The target was a VOC domain-containing protein from Acidobacteriaceae, possibly a single domain of a longer chain.

Target sequence: MSYRFTAMLHIPGDVREAVSFYERAFGATTGWSTPPAEDMVAQLLVHGAEFWVHPEGEAIGNPSPAQLGGTAVRLMLIVDDPDAVFDQAVASGAVVRSPMQDRDYGWRDGSVQDPFGHRWEIGKPL

Starting antibody Fv: VH: EVQLVESGGGLVKPGGSLKLSCAASGFTKKFYLMSWVRQTPEKRLEWVAMIIPVNGNTYYPDSVKGRFTISRDNAKNTLYLQMSSLRSEDTAMYYCAREDPKEGIDYWGQGTLVTVSA VL: DIQMTQSPASQSASLGESVTITCLASQTVFKYLAWYQQKPGKSPQLLIYAAKNLADGVPSRFSGSGSGTKFSFKISSLQAEDFVSYYCQQYFSLTYTFGGGTKLEIK

Computed backbone of the complex, before any changes:
Amino acid sequence: MSYRFTAMLHIPGDVREAVSFYERAFGATTGWSTPPAEDMVAQLLVHGAEFWVHPEGEAIGNPSPAQLGGTAVRLMLIVDDPDAVFDQAVASGAVVRSPMQDRDYGWRDGSVQDPFGHRWEIGKPL
Amino acid sequence: EVQLVESGGGLVKPGGSLKLSCAASGFTKKFYLMSWVRQTPEKRLEWVAMIIPVNGNTYYPDSVKGRFTISRDNAKNTLYLQMSSLRSEDTAMYYCAREDPKEGIDYWGQGTLVTVSA
Amino acid sequence: DIQMTQSPASQSASLGESVTITCLASQTVFKYLAWYQQKPGKSPQLLIYAAKNLADGVPSRFSGSGSGTKFSFKISSLQAEDFVSYYCQQYFSLTYTFGGGTKLEIK
């Protein structure tokens, strides 16, 4: 077994709604999960890459971006067609934070904030 | 003006195949989910296929899984439904549908009739 | 699959009356519930999305409410063109399902 790195996103409100959003926005599918419920935990897969969703919980130190008023982490989603993914995320309910464009550091990228407060940079190297 | 125009319906015997087409035009947004929805003679509406544009993933209800295949030709802006192993229960008006992820189905075509009869 | 139970299957009413149609979902669909109108010989048309929002051009006599598993659709002050069929649909799950429909008939 090789080491892998992934993220666990804390979700305000009902985690089932977040799973549905990521399915539409990124074409995510569910891998391992607890039974569907407001407080479910799920592994989400996007072309073999993964991240996890978990309910927020102030009392146990699992704050969401809504609880914190922001986030210290921005997730990078590196894909073959970042324009298509960006546009589908926005159509699904994400808010544009930085428009998709070619950058002087050699990437084409843009960024969105999802309805649960998490920040996503979507791009590819040029 | 958004237009969805279905074609390819007709009379077919049980066990037969048909391929439906939907020509789409007038879209002002960059992308939408696309679906096929059918209406039975009893006037029940049934969703039968959906394709997610960003990764091409397809979804089907159990009633048609393995028999129906949705696909899209982006260059021609055309949606297809390949139907095989047709049954009398597949007799319906087949609608092409454009779907906004937030608002559901916001445009329907006029439909193409498929009749499966011995 | 999420089953949608729509009631009543048919309803008679007079011009100027109000009617209410109900949809029950077998599990939560949150607010992701649409209502469609279908005139005879025509395809369905979107009236309401996200349980309560009127689609563009839809008259204010149409309204929707509810969330979770129970949803209502109301037509106030019925007009002649309203005596057609109505369907609810959940779009929370990617396996979309429709209610069985309600045919509204003039008394």

The site lay mainly on two helical stretches, Arg16 to Phe26 and Ala84 to Ser92, and on the loops beside them. Antibody residues carry the prefix H: (heavy) or L: (light) and are numbered sequentially along each chain, while target residues have no prefix. All structures were modeled, so every binding effect described here is a prediction.

The first design made the edit H:Phe31Thr in CDR-H1, where the phenylalanine had rested against Asp87. It scored far above the starting antibody and became the working design. The threonine kept Asp87, added Gln88 and Ala91, and hydrogen-bonded to Gln88 through the backbone. Elsewhere, H:Asn57 gained a hydrogen bond to the Gly27 backbone and H:Lys102 reached Ala91. A small polar side chain probably let the loop settle closer to this partly polar helix.

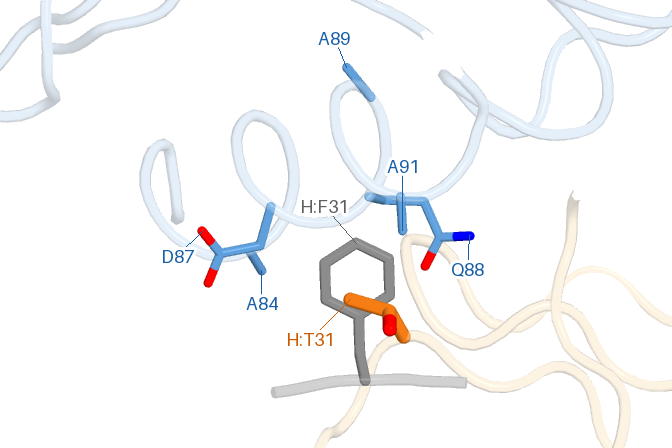
H:Phe31Thr near Asp87, Gln88 and Ala91, with the old side chain in gray, the new one in orange and target residues in blue. Each close-up shows one of several predicted models, with close polar atoms joined by dashes; some don't hold up in repeat predictions, and the text doesn't count them.

H:Ile52Met changed a CDR-H2 residue that had only grazed Glu23 and Arg24. The edit was predicted to be advantageous and was kept. Methionine lay against Arg24, perhaps because a longer, flexible chain could reach the arginine's aliphatic stem. H:Pro53 picked up Gln88, and H:Val54 traded Val85 for Ala84. The backbone hydrogen bond from H:Thr31 was lost, as was the packing of H:Asn55 on Gly27.

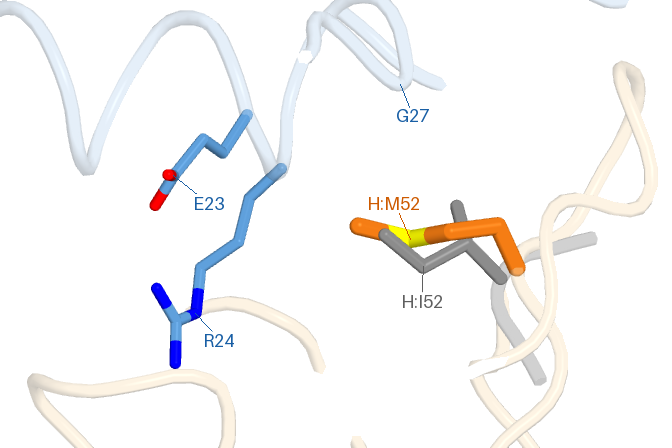
H:Ile52Met with Glu23, Arg24 and Gly27.

In CDR-H3, H:Pro101Asp replaced a proline that touched Arg24, Ala91 and Ser92. This was computed to be highly unfavorable and was dropped. The model could not place the design with confidence, so no new contacts could be read. Exchanging a rigid, nonpolar ring for a charged group may have loosened the loop.

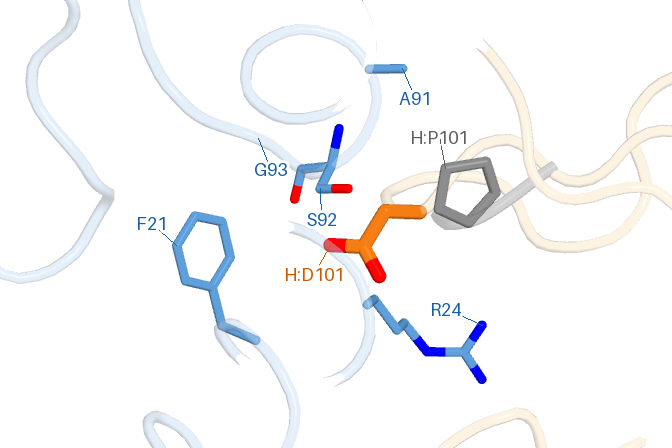
H:Pro101Asp with Phe21, Arg24, Ala91, Ser92 and Gly93.

Next came H:Asn55Tyr, at a CDR-H2 position that had hydrogen-bonded to the Gly27 backbone. It outperformed the working design in silico and joined H:Phe31Thr and H:Ile52Met. The tyrosine hydrogen-bonded to the Ala25 backbone and nestled among Ala25, Phe26, Gly27, Val85 and Gln88. Its ring likely covered a largely nonpolar patch between the two helices that asparagine was too small to fill.

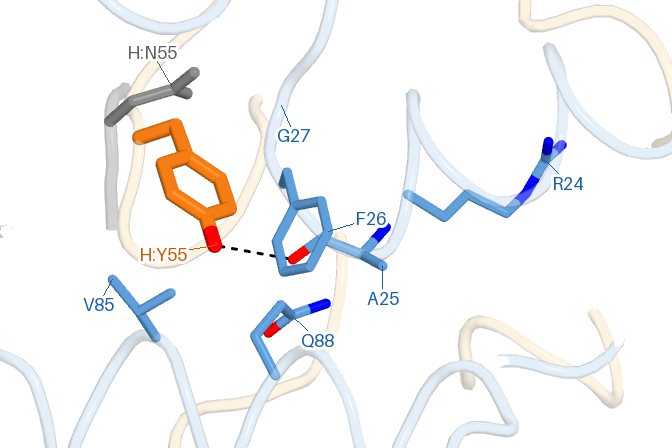
H:Asn55Tyr with Ala25, Phe26, Gly27, Val85 and Gln88.

H:Asp106Ala removed a CDR-H3 carboxylate that had no lasting contact with the target. The edit was predicted to destabilize the complex, and the aspartate stayed. Alanine also remained clear of the target, while L:Leu94 gained a contact with Arg24. These contacts did not explain the loss, though the aspartate may have supported the loop's shape.

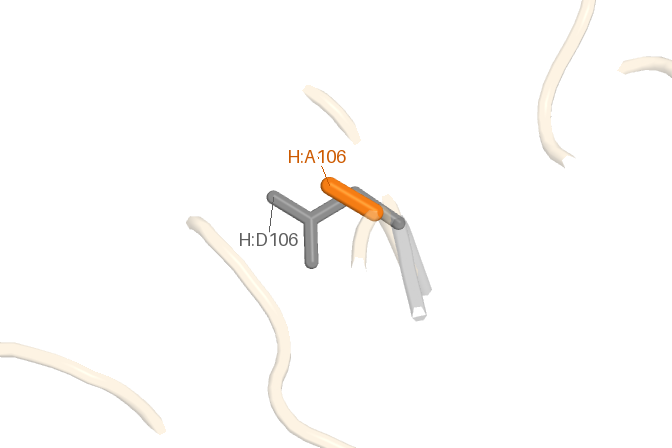
H:Asp106Ala, with no target residue near enough to be drawn.

H:Lys102Trp put a large aromatic group in CDR-H3, where lysine had leaned on Ser92. The design scored below the working design and was set aside. Tryptophan lost Ser92 and only brushed Ala91. This helix end seemed to offer no pocket for a stiff ring, whereas a flexible lysine could lie along it.

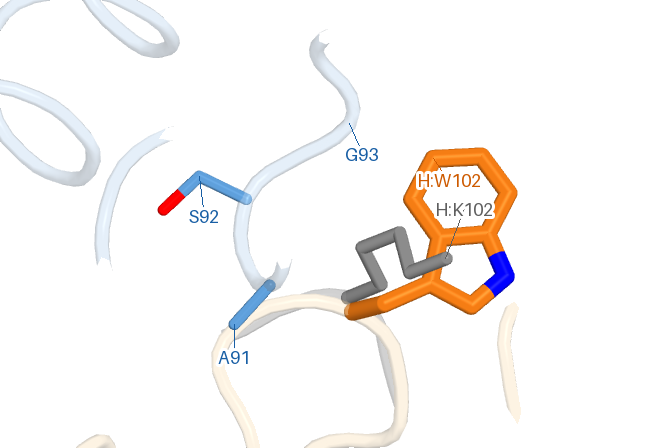
H:Lys102Trp with Ala91, Ser92 and Gly93.

H:Pro101Asp was then made with H:Tyr55 in place, the proline now touching Ala91 and Ser92. It was predicted to be severely damaging and was discarded. Aspartate held only Ala91. H:Glu99 formed a salt bridge with Arg24 and L:Tyr96 hydrogen-bonded to the same arginine, but H:Thr31 lost Asp87, Gln88 and Ala91. Without proline, the heavy chain apparently shifted on that helix, at a cost the new polar bonds did not repay.

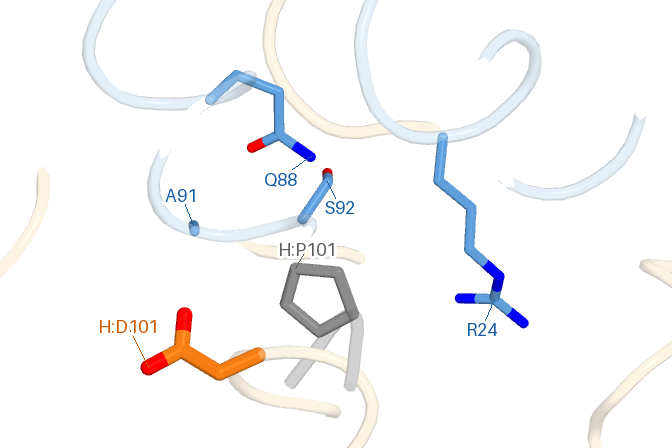
H:Pro101Asp with Arg24, Gln88, Ala91 and Ser92.

In CDR-L3, L:Tyr91Phe removed the hydroxyl from a residue whose backbone hydrogen-bonded to Arg24. It was predicted to be tolerated, with no clear gain, so tyrosine remained. Phenylalanine made the same bond, as expected for an interaction that did not use the hydroxyl.

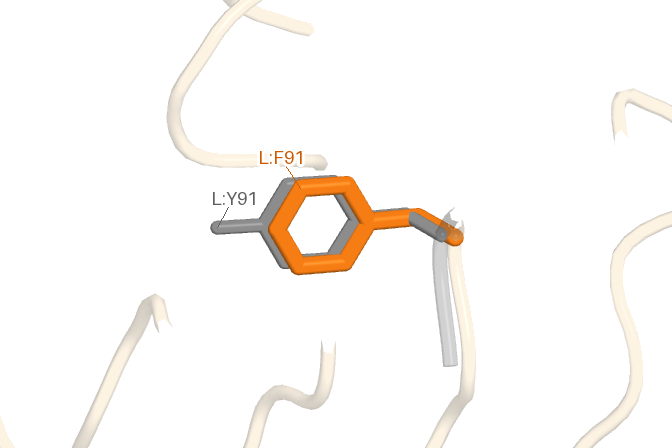
L:Tyr91Phe, with no target residue in drawing range.

L:Phe92Leu altered the neighboring residue, which had packed against Arg16 and Ser20 and made backbone hydrogen bonds to Ser20 and Arg24. The design underperformed in silico and was not kept. Leucine preserved both hydrogen bonds but lost the packing. The broad, flat ring probably covered Arg16 and Ser20 in a way that a shorter, branched chain could not.

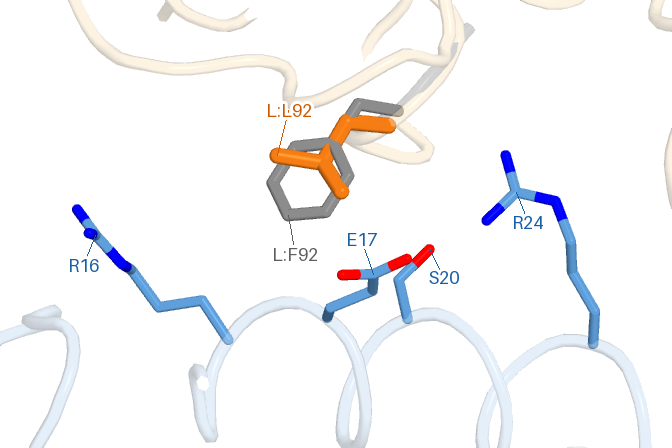
L:Phe92Leu with Arg16, Glu17, Ser20 and Arg24.

L:Thr28Ala trimmed a CDR-L1 residue in glancing contact with Arg16. It scored about level with the working design and was not adopted. Alanine was just as marginal, suggesting that this edge position contributed little. L:Tyr32 lost its hydrogen bond to Glu17 without an evident penalty.

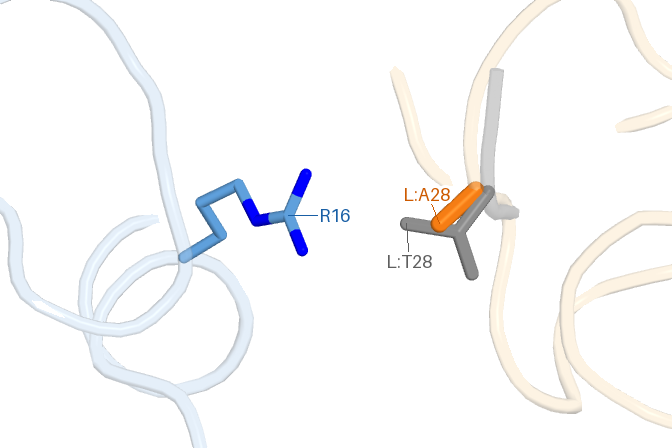
L:Thr28Ala with Arg16.

H:Asn57Asp turned an amide into a carboxylate in CDR-H2, where asparagine had hydrogen-bonded to the Gly27 backbone. It was predicted to destabilize the complex greatly, and asparagine was retained. Aspartate lost the bond and merely skimmed Gly27 and His47. H:Pro101 also lost Ala91, although H:Tyr55 gained His47 and L:Leu94 gained Arg24. Asparagine had probably donated its hydrogen bond to a backbone carbonyl, which a carboxylate would instead repel.

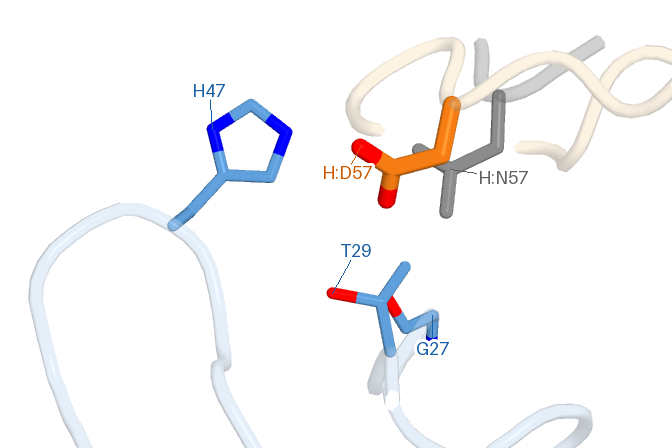
H:Asn57Asp with Gly27, Thr29 and His47.

H:Tyr55Trp enlarged the ring that sat among Ala25, Phe26, Gly27, Val85 and Gln88 and hydrogen-bonded to the Ala25 backbone. The change was computed to be roughly neutral, and tyrosine stayed. Tryptophan gave up the hydrogen bond and shifted to touch Phe26, Val46, His47 and Val85. Both rings reached Phe26 and Val85, so covering this nonpolar patch may have mattered more than the particular bond.

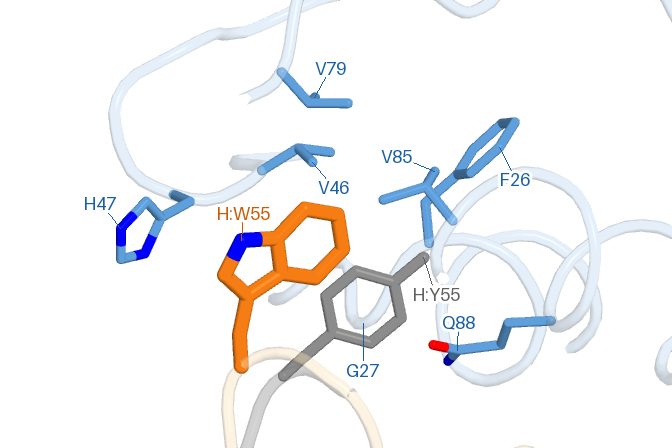
H:Tyr55Trp with Phe26, Gly27, Val46, His47, Val85 and Gln88.

H:Pro101Tyr placed an aromatic residue where proline met Ala91 and Ser92. It scored far below the working design and was dropped. Tyrosine touched Arg24 and Ser92 but not Ala91, and H:Lys102 lost Ser92. The H:Glu99 salt bridge to Arg24 reappeared, H:Met52 reached Gly27 and L:Leu94 reached Arg24. With both a small acid and a large ring faring so poorly, proline's compact shape and backbone constraint were the likely requirements.

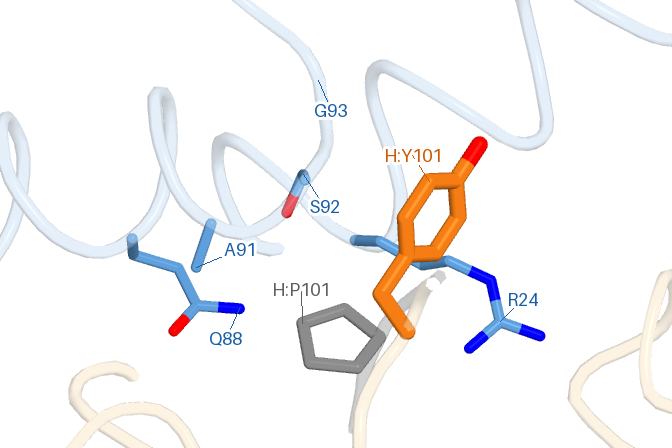
H:Pro101Tyr with Arg24, Gln88, Ala91, Ser92 and Gly93.

L:Phe30Val shortened a CDR-L1 side chain that had spread over Asp14, Arg16 and Glu17. The edit was computed to be unfavorable and was not carried forward. Valine made only faint contact with Asp14 and Glu17. Although these target residues are charged, their carbon stems probably gave the ring a surface that valine was too short to reach.

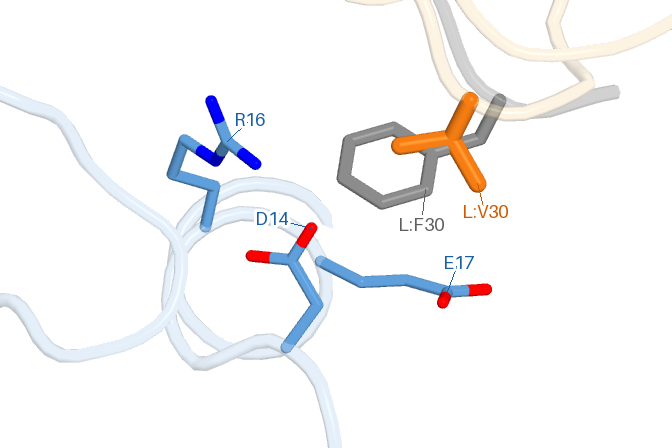
L:Phe30Val with Asp14, Arg16 and Glu17.

The best design was H:Phe31Thr + H:Ile52Met + H:Asn55Tyr. It scored far above the starting antibody, and its interface was modeled with confidence.

Final sequence: VH: EVQLVESGGGLVKPGGSLKLSCAASGFTKKTYLMSWVRQTPEKRLEWVAMIMPVYGNTYYPDSVKGRFTISRDNAKNTLYLQMSSLRSEDTAMYYCAREDPKEGIDYWGQGTLVTVSA VL: DIQMTQSPASQSASLGESVTITCLASQTVFKYLAWYQQKPGKSPQLLIYAAKNLADGVPSRFSGSGSGTKFSFKISSLQAEDFVSYYCQQYFSLTYTFGGGTKLEIK

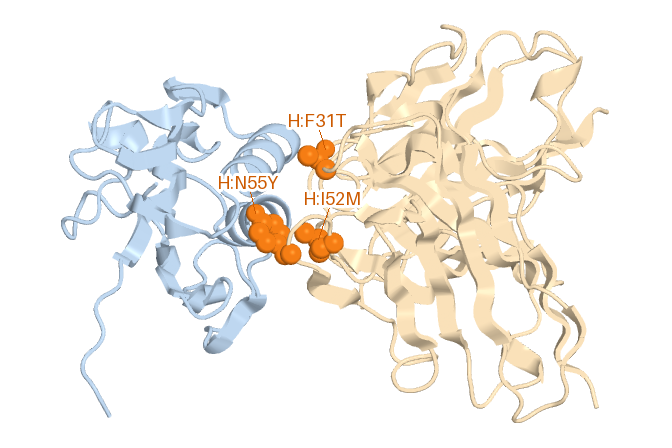
The final complex, with the target in pale blue, the antibody in pale orange and the side chains changed from the start as orange spheres.

For this target, the predictions favored a heavy chain that spanned both helices. That meant a small residue such as threonine at H:31 against Asp87, Gln88 and Ala91, a flexible methionine at H:52 on Arg24, and tyrosine or tryptophan at H:55 over Phe26 and Val85. They also favored asparagine at H:57 facing the Gly27 backbone, proline at H:101 and lysine at H:102 beside Ser92, and aspartate at H:106 despite its lack of target contact.

On the light chain, they favored phenylalanines at L:30 and L:92 around Arg16, with the backbone of L:91 and L:92 hydrogen-bonding to Arg24. The hydroxyl at L:91 and the threonine at L:28 appeared dispensable. The predictions argued against a negative charge at H:57, replacing H:Pro101, a bulky ring at H:102, and smaller aliphatic substitutes for the two light-chain phenylalanines.